# Mutating a nanobody against a bacterial monooxygenase

The largely helical site on this bacterial monooxygenase posed a mixed chemical problem. Aromatic and aliphatic side chains lay among lysines and acidic residues, so a nanobody had to cover nonpolar surface while leaving charged groups either water or a polar partner.

Target sequence: MIVTVVTFELPAPTTLAEITKTFQATAPKYRGLPGLLRKNYWLSEDGTRAGGVYLWESRAAAEALYTPDWVAFVTEKYGKPPRIEWLLSPVMVDNRAGTIEVAEEAAEGAEVAERP

Starting nanobody: QVQLQESGGGLVQPGGSLRLSCAASGFTVGDYSNSWVRQAPGEGREWVSYIKRDDSKIYYADSVKGRFTIARDNVKNTLYLLMDSLKSDDTAVYYCARFRSSPDFDDWRNFPVVWGQGTQVTVSS

In silico complex, binder last:
Amino acid sequence: MIVTVVTFELPAPTTLAEITKTFQATAPKYRGLPGLLRKNYWLSEDGTRAGGVYLWESRAAAEALYTPDWVAFVTEKYGKPPRIEWLLSPVMVDNRAGTIEVAEEAAEGAEVAERP
Amino acid sequence: QVQLQESGGGLVQPGGSLRLSCAASGFTVGDYSNSWVRQAPGEGREWVSYIKRDDSKIYYADSVKGRFTIARDNVKNTLYLLMDSLKSDDTAVYYCARFRSSPDFDDWRNFPVVWGQGTQVTVSS
């Protein structure tokens, strides 16, 4: 599993109320996206940066979203390209589902406590 | 027939300068937002510079800020990247790109980027 943190530098500071309208306009496009398990949109507390935290089944699924066309779309929208941070996601706790999951690639290399 | 053709790459010593050109055909370069993107061997793509349609908003990556200048010549229908104080880290294939033409964009899957073929820049002592 892979986590990506996408950050946009906003052209002008914004409020939570204003950016929420922008986020709602794009949110339906992420429903059912192959290999995307979860996306949280975020706004920095000072209103100067925004973005998303994505949980992906695989790197390949994330790369299928972060095409040059997608980067260009974001760049045109905000006037700067996004910054994308790529993170391994070895362990996931989901309290709504009541689960602890260990990524396959992490479990193969380690002797760890059994999953619940 | 929409096309972009880069030229002006080559071998240059550190501290040298190059001017890259991107000749556009089938559209007017000033009617669109344009970008320069580079890709070094074994690296992902880096968005080096961007110039917004109609607004003249310009972006430079931190790695090139103060050294590179994007420019547009609507008479010659050409996008330029003026590169000064070149470093070995600037070695890459450089592509120009045309973005969308219209505010009717509503989905990234409907936002086709037009790419050139690329031009090689090699900075070597």

Every structure and outcome here was computed, and none was measured in a laboratory. Residues are numbered sequentially along each chain, without an antibody numbering scheme.

In the starting model, the nanobody used its framework and all three binding loops, CDR1 to CDR3. Each trial mutated the baseline, meaning the best design so far, and was compared with it.

## Trial 1: Phe105 to Pro and Phe111 to Tyr

Predicted affinity fell after Phe105 to Pro and Phe111 to Tyr. Both CDR3 rings had rested against target Phe73, with Phe111 also reaching target Glu76. The variant could not be placed reliably. Proline may have strained the loop, or the added hydroxyl may have been costly to bury. Neither mutation was kept.

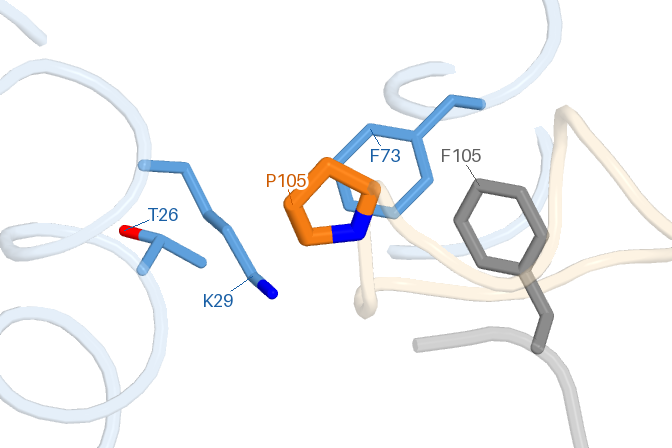
Phe105 to Pro is overlaid on the baseline pose, with the old side chain gray, the new one orange, and target Thr26, Lys29 and Phe73 blue. In every panel, a dashed line is a polar contact in that particular model; the discussion ignores those that don't recur across predictions.

## Trial 2: Trp108 to Leu and Phe111 to Val

Binding after Trp108 to Leu and Phe111 to Val was predicted to drop sharply. In CDR3, Trp108 had nestled among target Lys29, Tyr30, Leu65, Trp70 and Phe73. Smaller aliphatic side chains probably covered less of this patch than the two aromatics had. No dependable pose emerged, and the baseline stood.

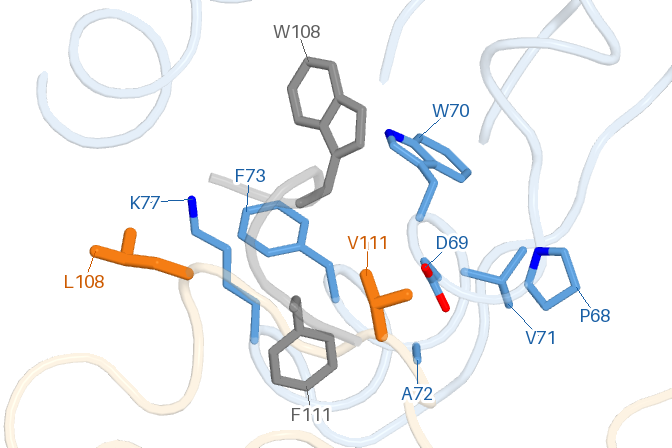
Trp108 to Leu and Phe111 to Val are overlaid on the baseline pose near target Trp70, Ala72 and Phe73.

## Trial 3: Val113 to Tyr

The Val113 to Tyr variant was modelled as binding far worse. The backbone of this CDR3 valine had hydrogen-bonded to target Asp69. Tyrosine has the same backbone groups, so its bulk may have prevented that close approach, although its placement was too uncertain to tell. Valine stayed.

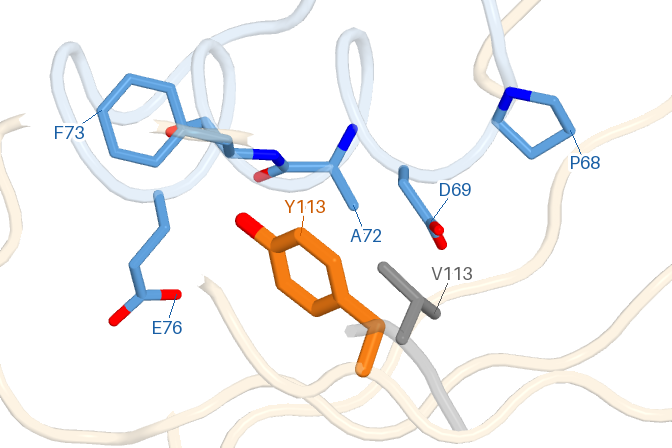
Val113 to Tyr is shown with target Pro68, Asp69 and Ala72.

## Trial 4: Phe99 to Lys and Trp108 to Phe

Calculations indicated that Phe99 to Lys with Trp108 to Phe strongly disfavored complex formation. Phe99 in CDR3 had lain against target Ala72 and Thr75. Lysine brought charge to that contact, while phenylalanine offered less surface than tryptophan. Either could explain why this discarded variant found no clear pose.

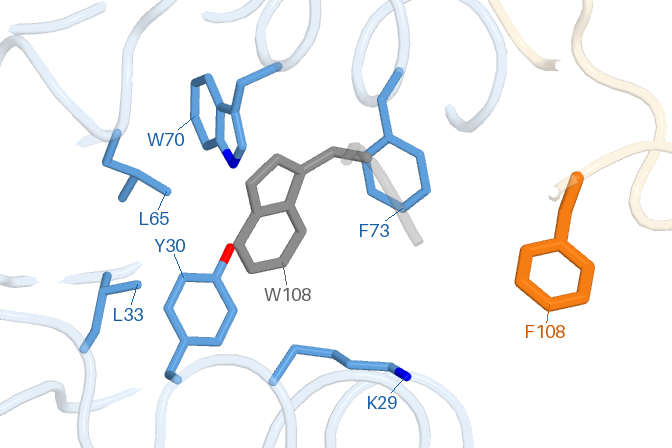
Trp108 to Phe is overlaid on the baseline pose among target Tyr30, Leu65, Trp70 and Phe73.

## Trial 5: Lys52 to Arg and Pro112 to Lys

With Lys52 to Arg and Pro112 to Lys, the predicted interaction gained strength over the baseline. Lys52 in CDR2 had formed a salt bridge with target Glu76, which arginine only grazed. CDR3 position 112 brushed target Asp69 both before and after.

Elsewhere, binder Tyr50 gained packing against Glu76, and binder Lys57 approached the like charge of target Lys80. These mixed changes did not readily explain the gain. Both mutations entered the baseline.

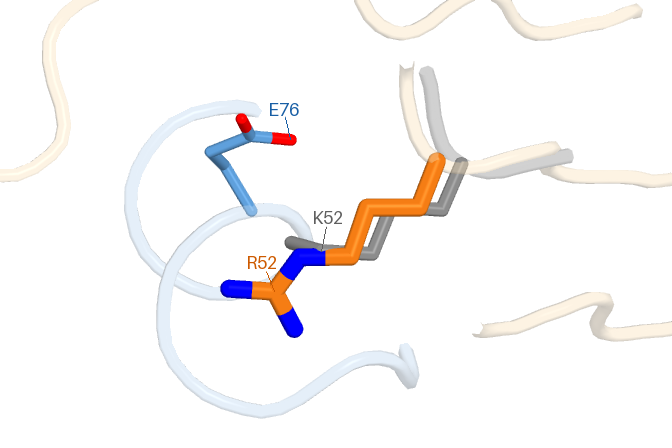
Lys52 to Arg is shown beside target Glu76.

## Trial 6: Trp108 to Val and Phe111 to Ile

Computed affinity was greatly reduced after Trp108 to Val and Phe111 to Ile. In the baseline, Trp108 still covered the aromatic patch, and Phe111 met target Ala72, Phe73 and Glu76. The variant lacked a trustworthy pose and was dropped. As in trial 2, hydrophobicity alone seemed a poor substitute for broad, flat rings.

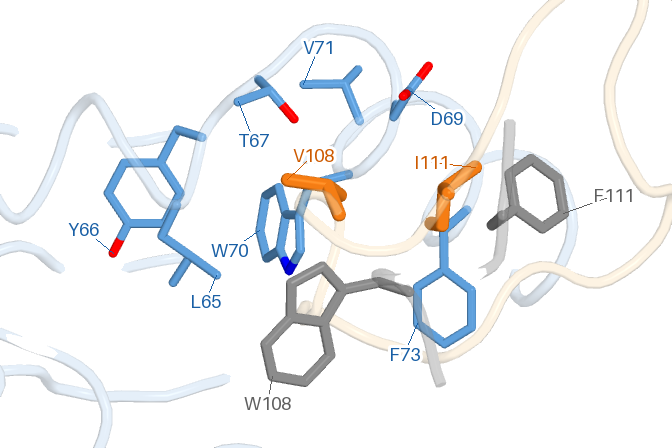
Trp108 to Val and Phe111 to Ile are overlaid on the baseline pose near target Leu65, Trp70 and Phe73.

## Trial 7: Arg53 to Lys

Predicted binding was essentially unchanged after Arg53 to Lys. This CDR2 arginine had only skimmed target Glu76, and lysine made no lasting contact, consistent with a peripheral position. Hydrogen bonds appeared between binder Arg52 and the Glu76 backbone, and between the binder's Phe105 backbone and target Lys77, without a net benefit. The mutation was not retained.

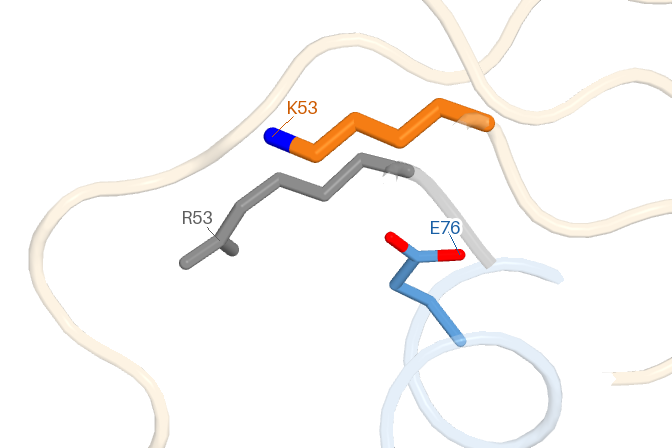
Arg53 to Lys is shown with target Glu76.

## Trial 8: Trp108 to Val

The variant carrying only Trp108 to Val was predicted to bind far worse. Where the indole had spanned the patch around target Tyr30, Trp70 and Phe73, valine gave no reliable arrangement. Losing this tryptophan was therefore enough for a large setback, even with binder Phe111 intact. Trp108 remained.

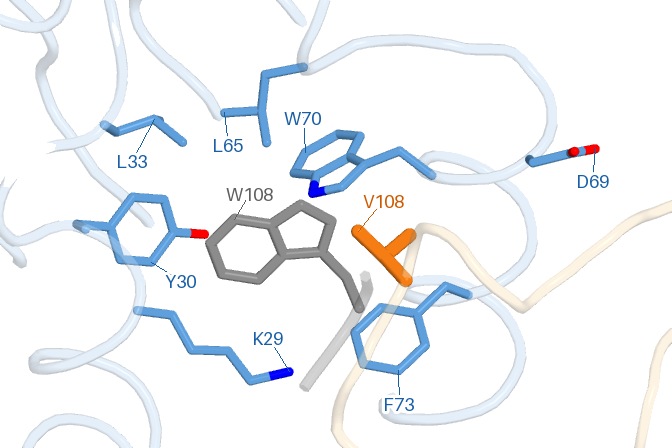
Trp108 to Val is shown among target Lys29, Tyr30, Leu65, Trp70 and Phe73.

## Trial 9: Ser33 to Tyr and Arg109 to Leu

In the calculations, Ser33 to Tyr with Arg109 to Leu weighed heavily against complex formation. Ser33 in CDR1 had hydrogen-bonded to target Glu76, while Arg109 in CDR3 lightly touched target Lys29. The new pose was uncertain. Tyrosine may have been too large for serine's place, but losing arginine could also have mattered. Both mutations were set aside.

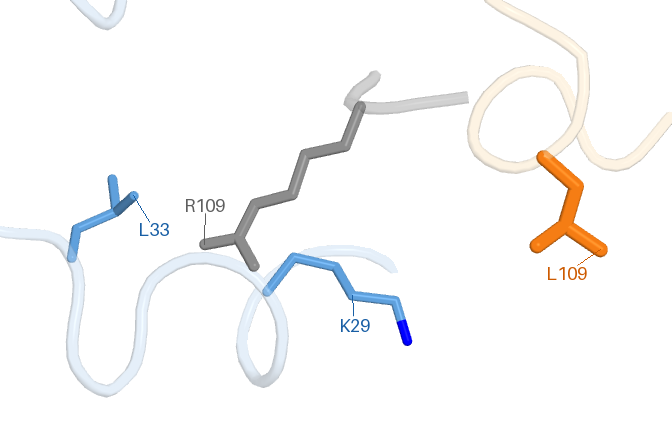
Arg109 to Leu is overlaid on the baseline pose near target Lys29 and Leu33.

## Trial 10: Arg100 to Lys and Ser102 to Asp

The modelled interaction became much stronger with Arg100 to Lys and Ser102 to Asp. Direct contacts explained little: in CDR3, position 100 stayed at the fringe of target Glu76, and position 102 had no consistent partner before or after.

The binder's Phe105 backbone gained a hydrogen bond to target Lys77, but that bond had also appeared in trial 7 without a gain. The pair may have settled the loop, or the added negative charge may have suited the target's lysines. Both were carried forward.

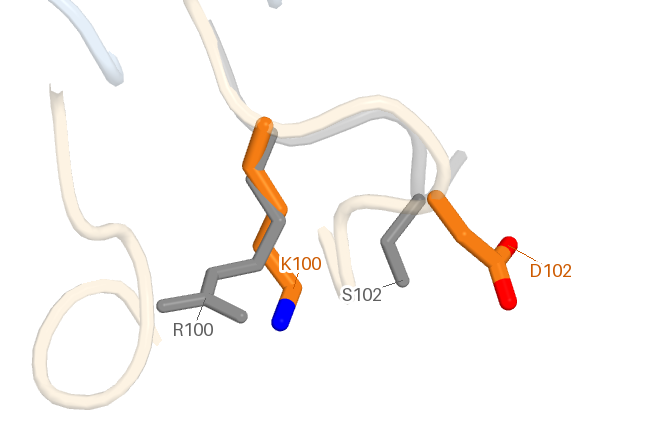
Arg100 to Lys and Ser102 to Asp are shown with no target residue close enough to draw.

## Trial 11: Arg52 to Lys and Lys112 to Pro

Expected affinity declined after Arg52 to Lys and Lys112 to Pro, which reversed trial 5. Position 52 kept its faint contact with target Glu76 but lost that with Gly79, and position 112 no longer brushed target Asp69.

Binder Ser101 gained a hydrogen bond to Glu76, but binder Phe99 left target Thr75 and the backbone bond to target Lys77 disappeared. The pair may thus have acted through neighboring residues. Arg52 and Lys112 stayed.

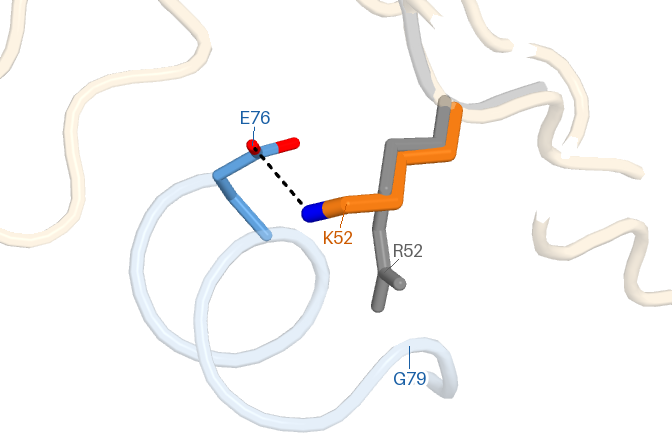
Arg52 to Lys is shown with target Glu76 and Gly79.

## Trial 12: Arg52 to Ser

Binding was predicted to weaken greatly after Arg52 to Ser. Arginine had made only glancing contact with target Glu76 and Gly79, and serine held no contact at all. So small a change hardly explained the loss, though a long, positive side chain near Glu76 may have supplied attraction without tight packing. Arginine was retained.

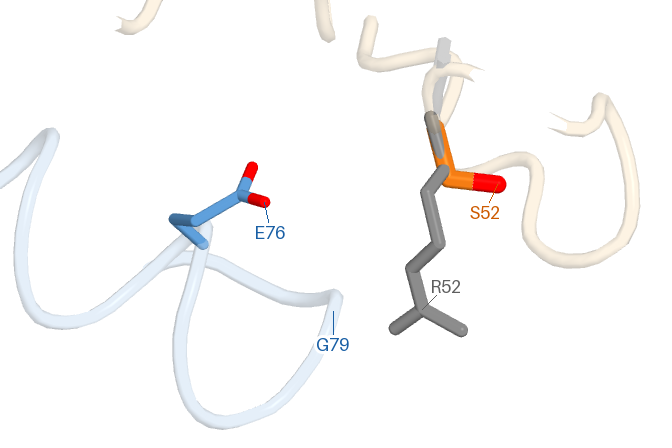
Arg52 to Ser is shown near target Glu76 and Gly79.

## Trial 13: Tyr50 to Leu and Lys57 to Asn

The variant with Tyr50 to Leu and Lys57 to Asn bound far worse in the model. In CDR2, Tyr50 had lain across target Thr75, Glu76 and Gly79 and hydrogen-bonded to Glu76, whereas leucine scarcely reached Thr75. Lys57 had touched Gly79 near target Lys80, and asparagine found no stable partner.

Binder Arg52 gained a bond to the Glu76 backbone, but CDR3 lost contacts with target Ala25, Glu76 and Lys77. The losses apparently outweighed any relief of repulsion between the lysines, and the pair was discarded.

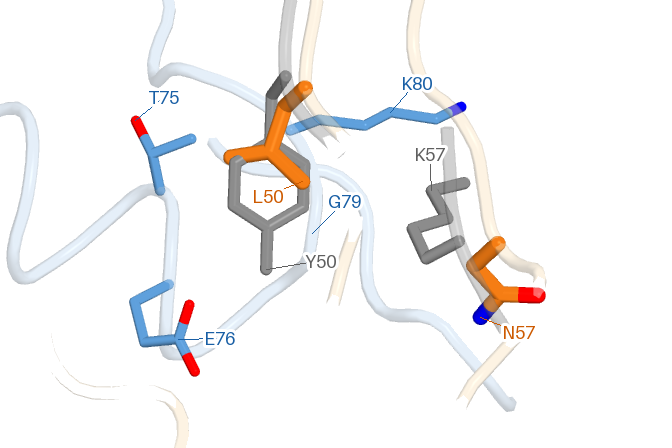
Tyr50 to Leu and Lys57 to Asn are shown with target Thr75, Glu76, Gly79 and Lys80.

## Trial 14: Arg109 to Ser

Calculations indicated that Arg109 to Ser made complex formation much less favorable. In this baseline, Arg109 leaned against target Lys29, a contact that serine lost. Since both partners were positive, arginine probably contributed through its length or by supporting the loop. The baseline was unchanged.

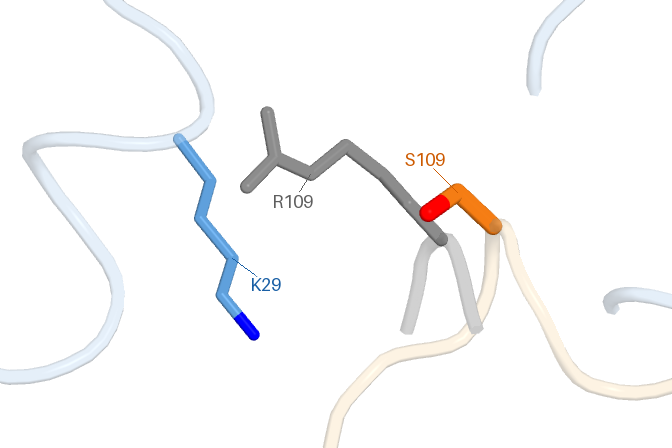
Arg109 to Ser is shown beside target Lys29.

## Trial 15: Phe99 to Met and Lys112 to Phe

With Phe99 to Met and Lys112 to Phe, the predicted interaction lost much of its strength. Methionine kept the ring's contact with target Glu76 but lost Ala72 and Thr75. Where lysine had only brushed target Asp69, Phe112 packed against Pro68, Asp69 and Ala72 and bonded to Asp69 through its backbone.

Binder Val37 and Trp47 gained contact with target Pro68, but Trp47 left Ala72, and binder Tyr50 lost packing against target Glu76 and Gly79. The new contacts may have shifted the interface at the expense of more useful ones. Neither mutation was kept.

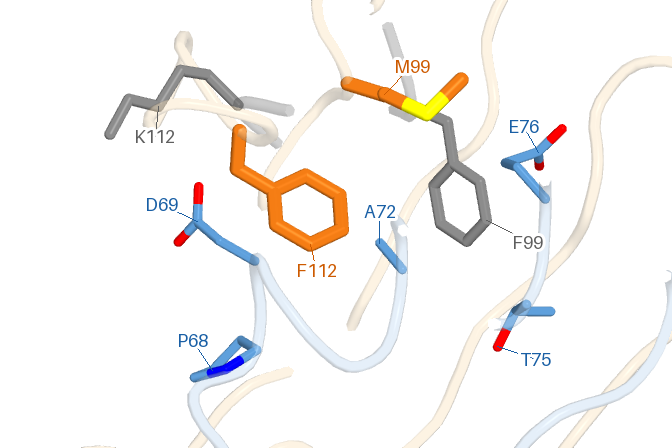
Phe99 to Met and Lys112 to Phe are shown with target Pro68, Asp69, Ala72, Thr75 and Glu76.

## Trial 16: Pro103 to Ala and Asp107 to Gly

Predicted affinity fell steeply after Pro103 to Ala and Asp107 to Gly. In CDR3, Pro103 had grazed target Glu76 and Asp107 had rested against target Lys29. Both mutations could have loosened the loop, and glycine also removed a negative charge near that lysine. The variant had no well-defined pose and was dropped.

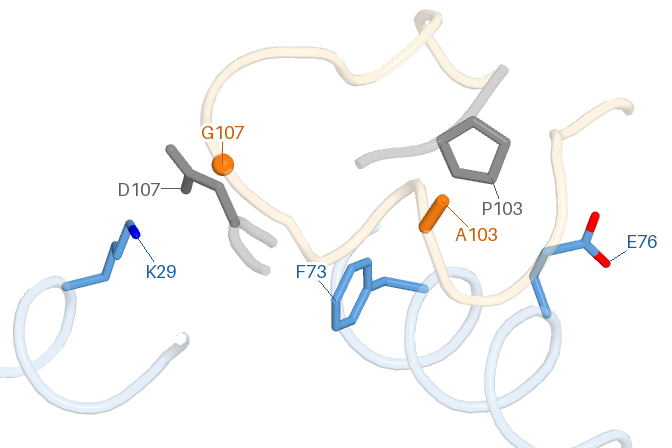
Pro103 to Ala and Asp107 to Gly are overlaid on the baseline pose near target Lys29, Phe73 and Glu76.

## Trial 17: Phe105 to Glu

Computed binding improved after Phe105 to Glu. The CDR3 ring had packed against target Phe73, Glu76 and Lys77, and glutamate kept only the backbone hydrogen bond to Lys77. Binder Arg52 now engaged Glu76 through packing, a salt bridge and a bond to its backbone, while binder Arg45, Tyr50 and Phe99 each lost some packing.

A carboxylate plausibly suited the nearby target lysines. The ring was dispensable here, suggesting that trial 1 had suffered from proline itself or from the accompanying mutation. Glu105 joined the baseline.

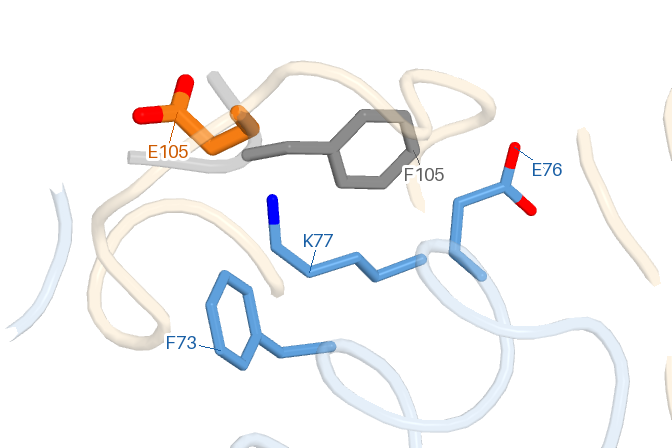
Phe105 to Glu is shown with target Phe73, Glu76 and Lys77.

## Trial 18: Phe99 to Arg

The Phe99 to Arg variant was expected to bind far worse. Phenylalanine had covered target Ala72, and with arginine the complex could not be modelled with confidence. Burying a charge was probably costly. A preference for a nonpolar ring also fit the lysine and methionine variants, although each had carried a second mutation. Phe99 stayed.

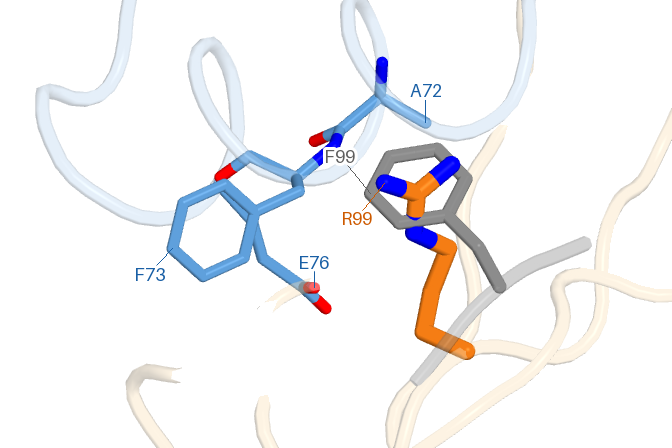
Phe99 to Arg is shown with target Ala72, Phe73 and Glu76.

## The final design

The best design came from trial 17 and was predicted to bind far better than the start, with a confidently modelled interface. It carried Lys52 to Arg, Arg100 to Lys, Ser102 to Asp, Phe105 to Glu and Pro112 to Lys.

Final nanobody: QVQLQESGGGLVQPGGSLRLSCAASGFTVGDYSNSWVRQAPGEGREWVSYIRRDDSKIYYADSVKGRFTIARDNVKNTLYLLMDSLKSDDTAVYYCARFKSDPDEDDWRNFKVVWGQGTQVTVSS

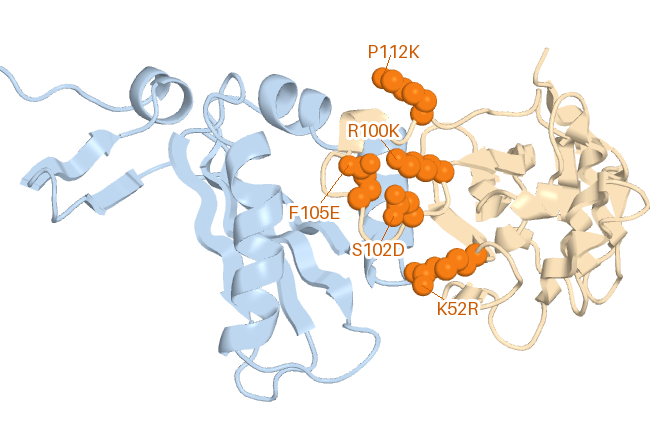
The final complex is shown with the target pale blue, the binder pale orange and the side chains that differ from the start as orange spheres.

## What this target wants from a binder

The predictions favored an aromatic core in CDR3, with Trp108 on the patch around target Tyr30, Trp70 and Phe73, and Phe99 over target Ala72. Binder Phe111 probably belonged to this core, although it was never mutated alone. Framework Trp47 and Trp115 added packing but went untested.

Around target Glu76, the favored design placed hydroxyls from Ser33, Tyr50 and Ser101 and the long, positive Arg52. Acidic CDR3 residues appeared to suit the target's lysines: binder Asp106 formed a salt bridge with Lys77, Asp107 met Lys29, and Glu105 helped on its own. Asp102 and Lys112, the latter finally bridging to target Asp69, were favored only as members of pairs.

The predictions argued against shrinking binder Trp108, putting positive charge at position 99, placing a bulky ring at 113, or cutting Arg52 or Arg109 down to serine. Overall, they favored preserving the aromatic core and adjusting the charged residues around it.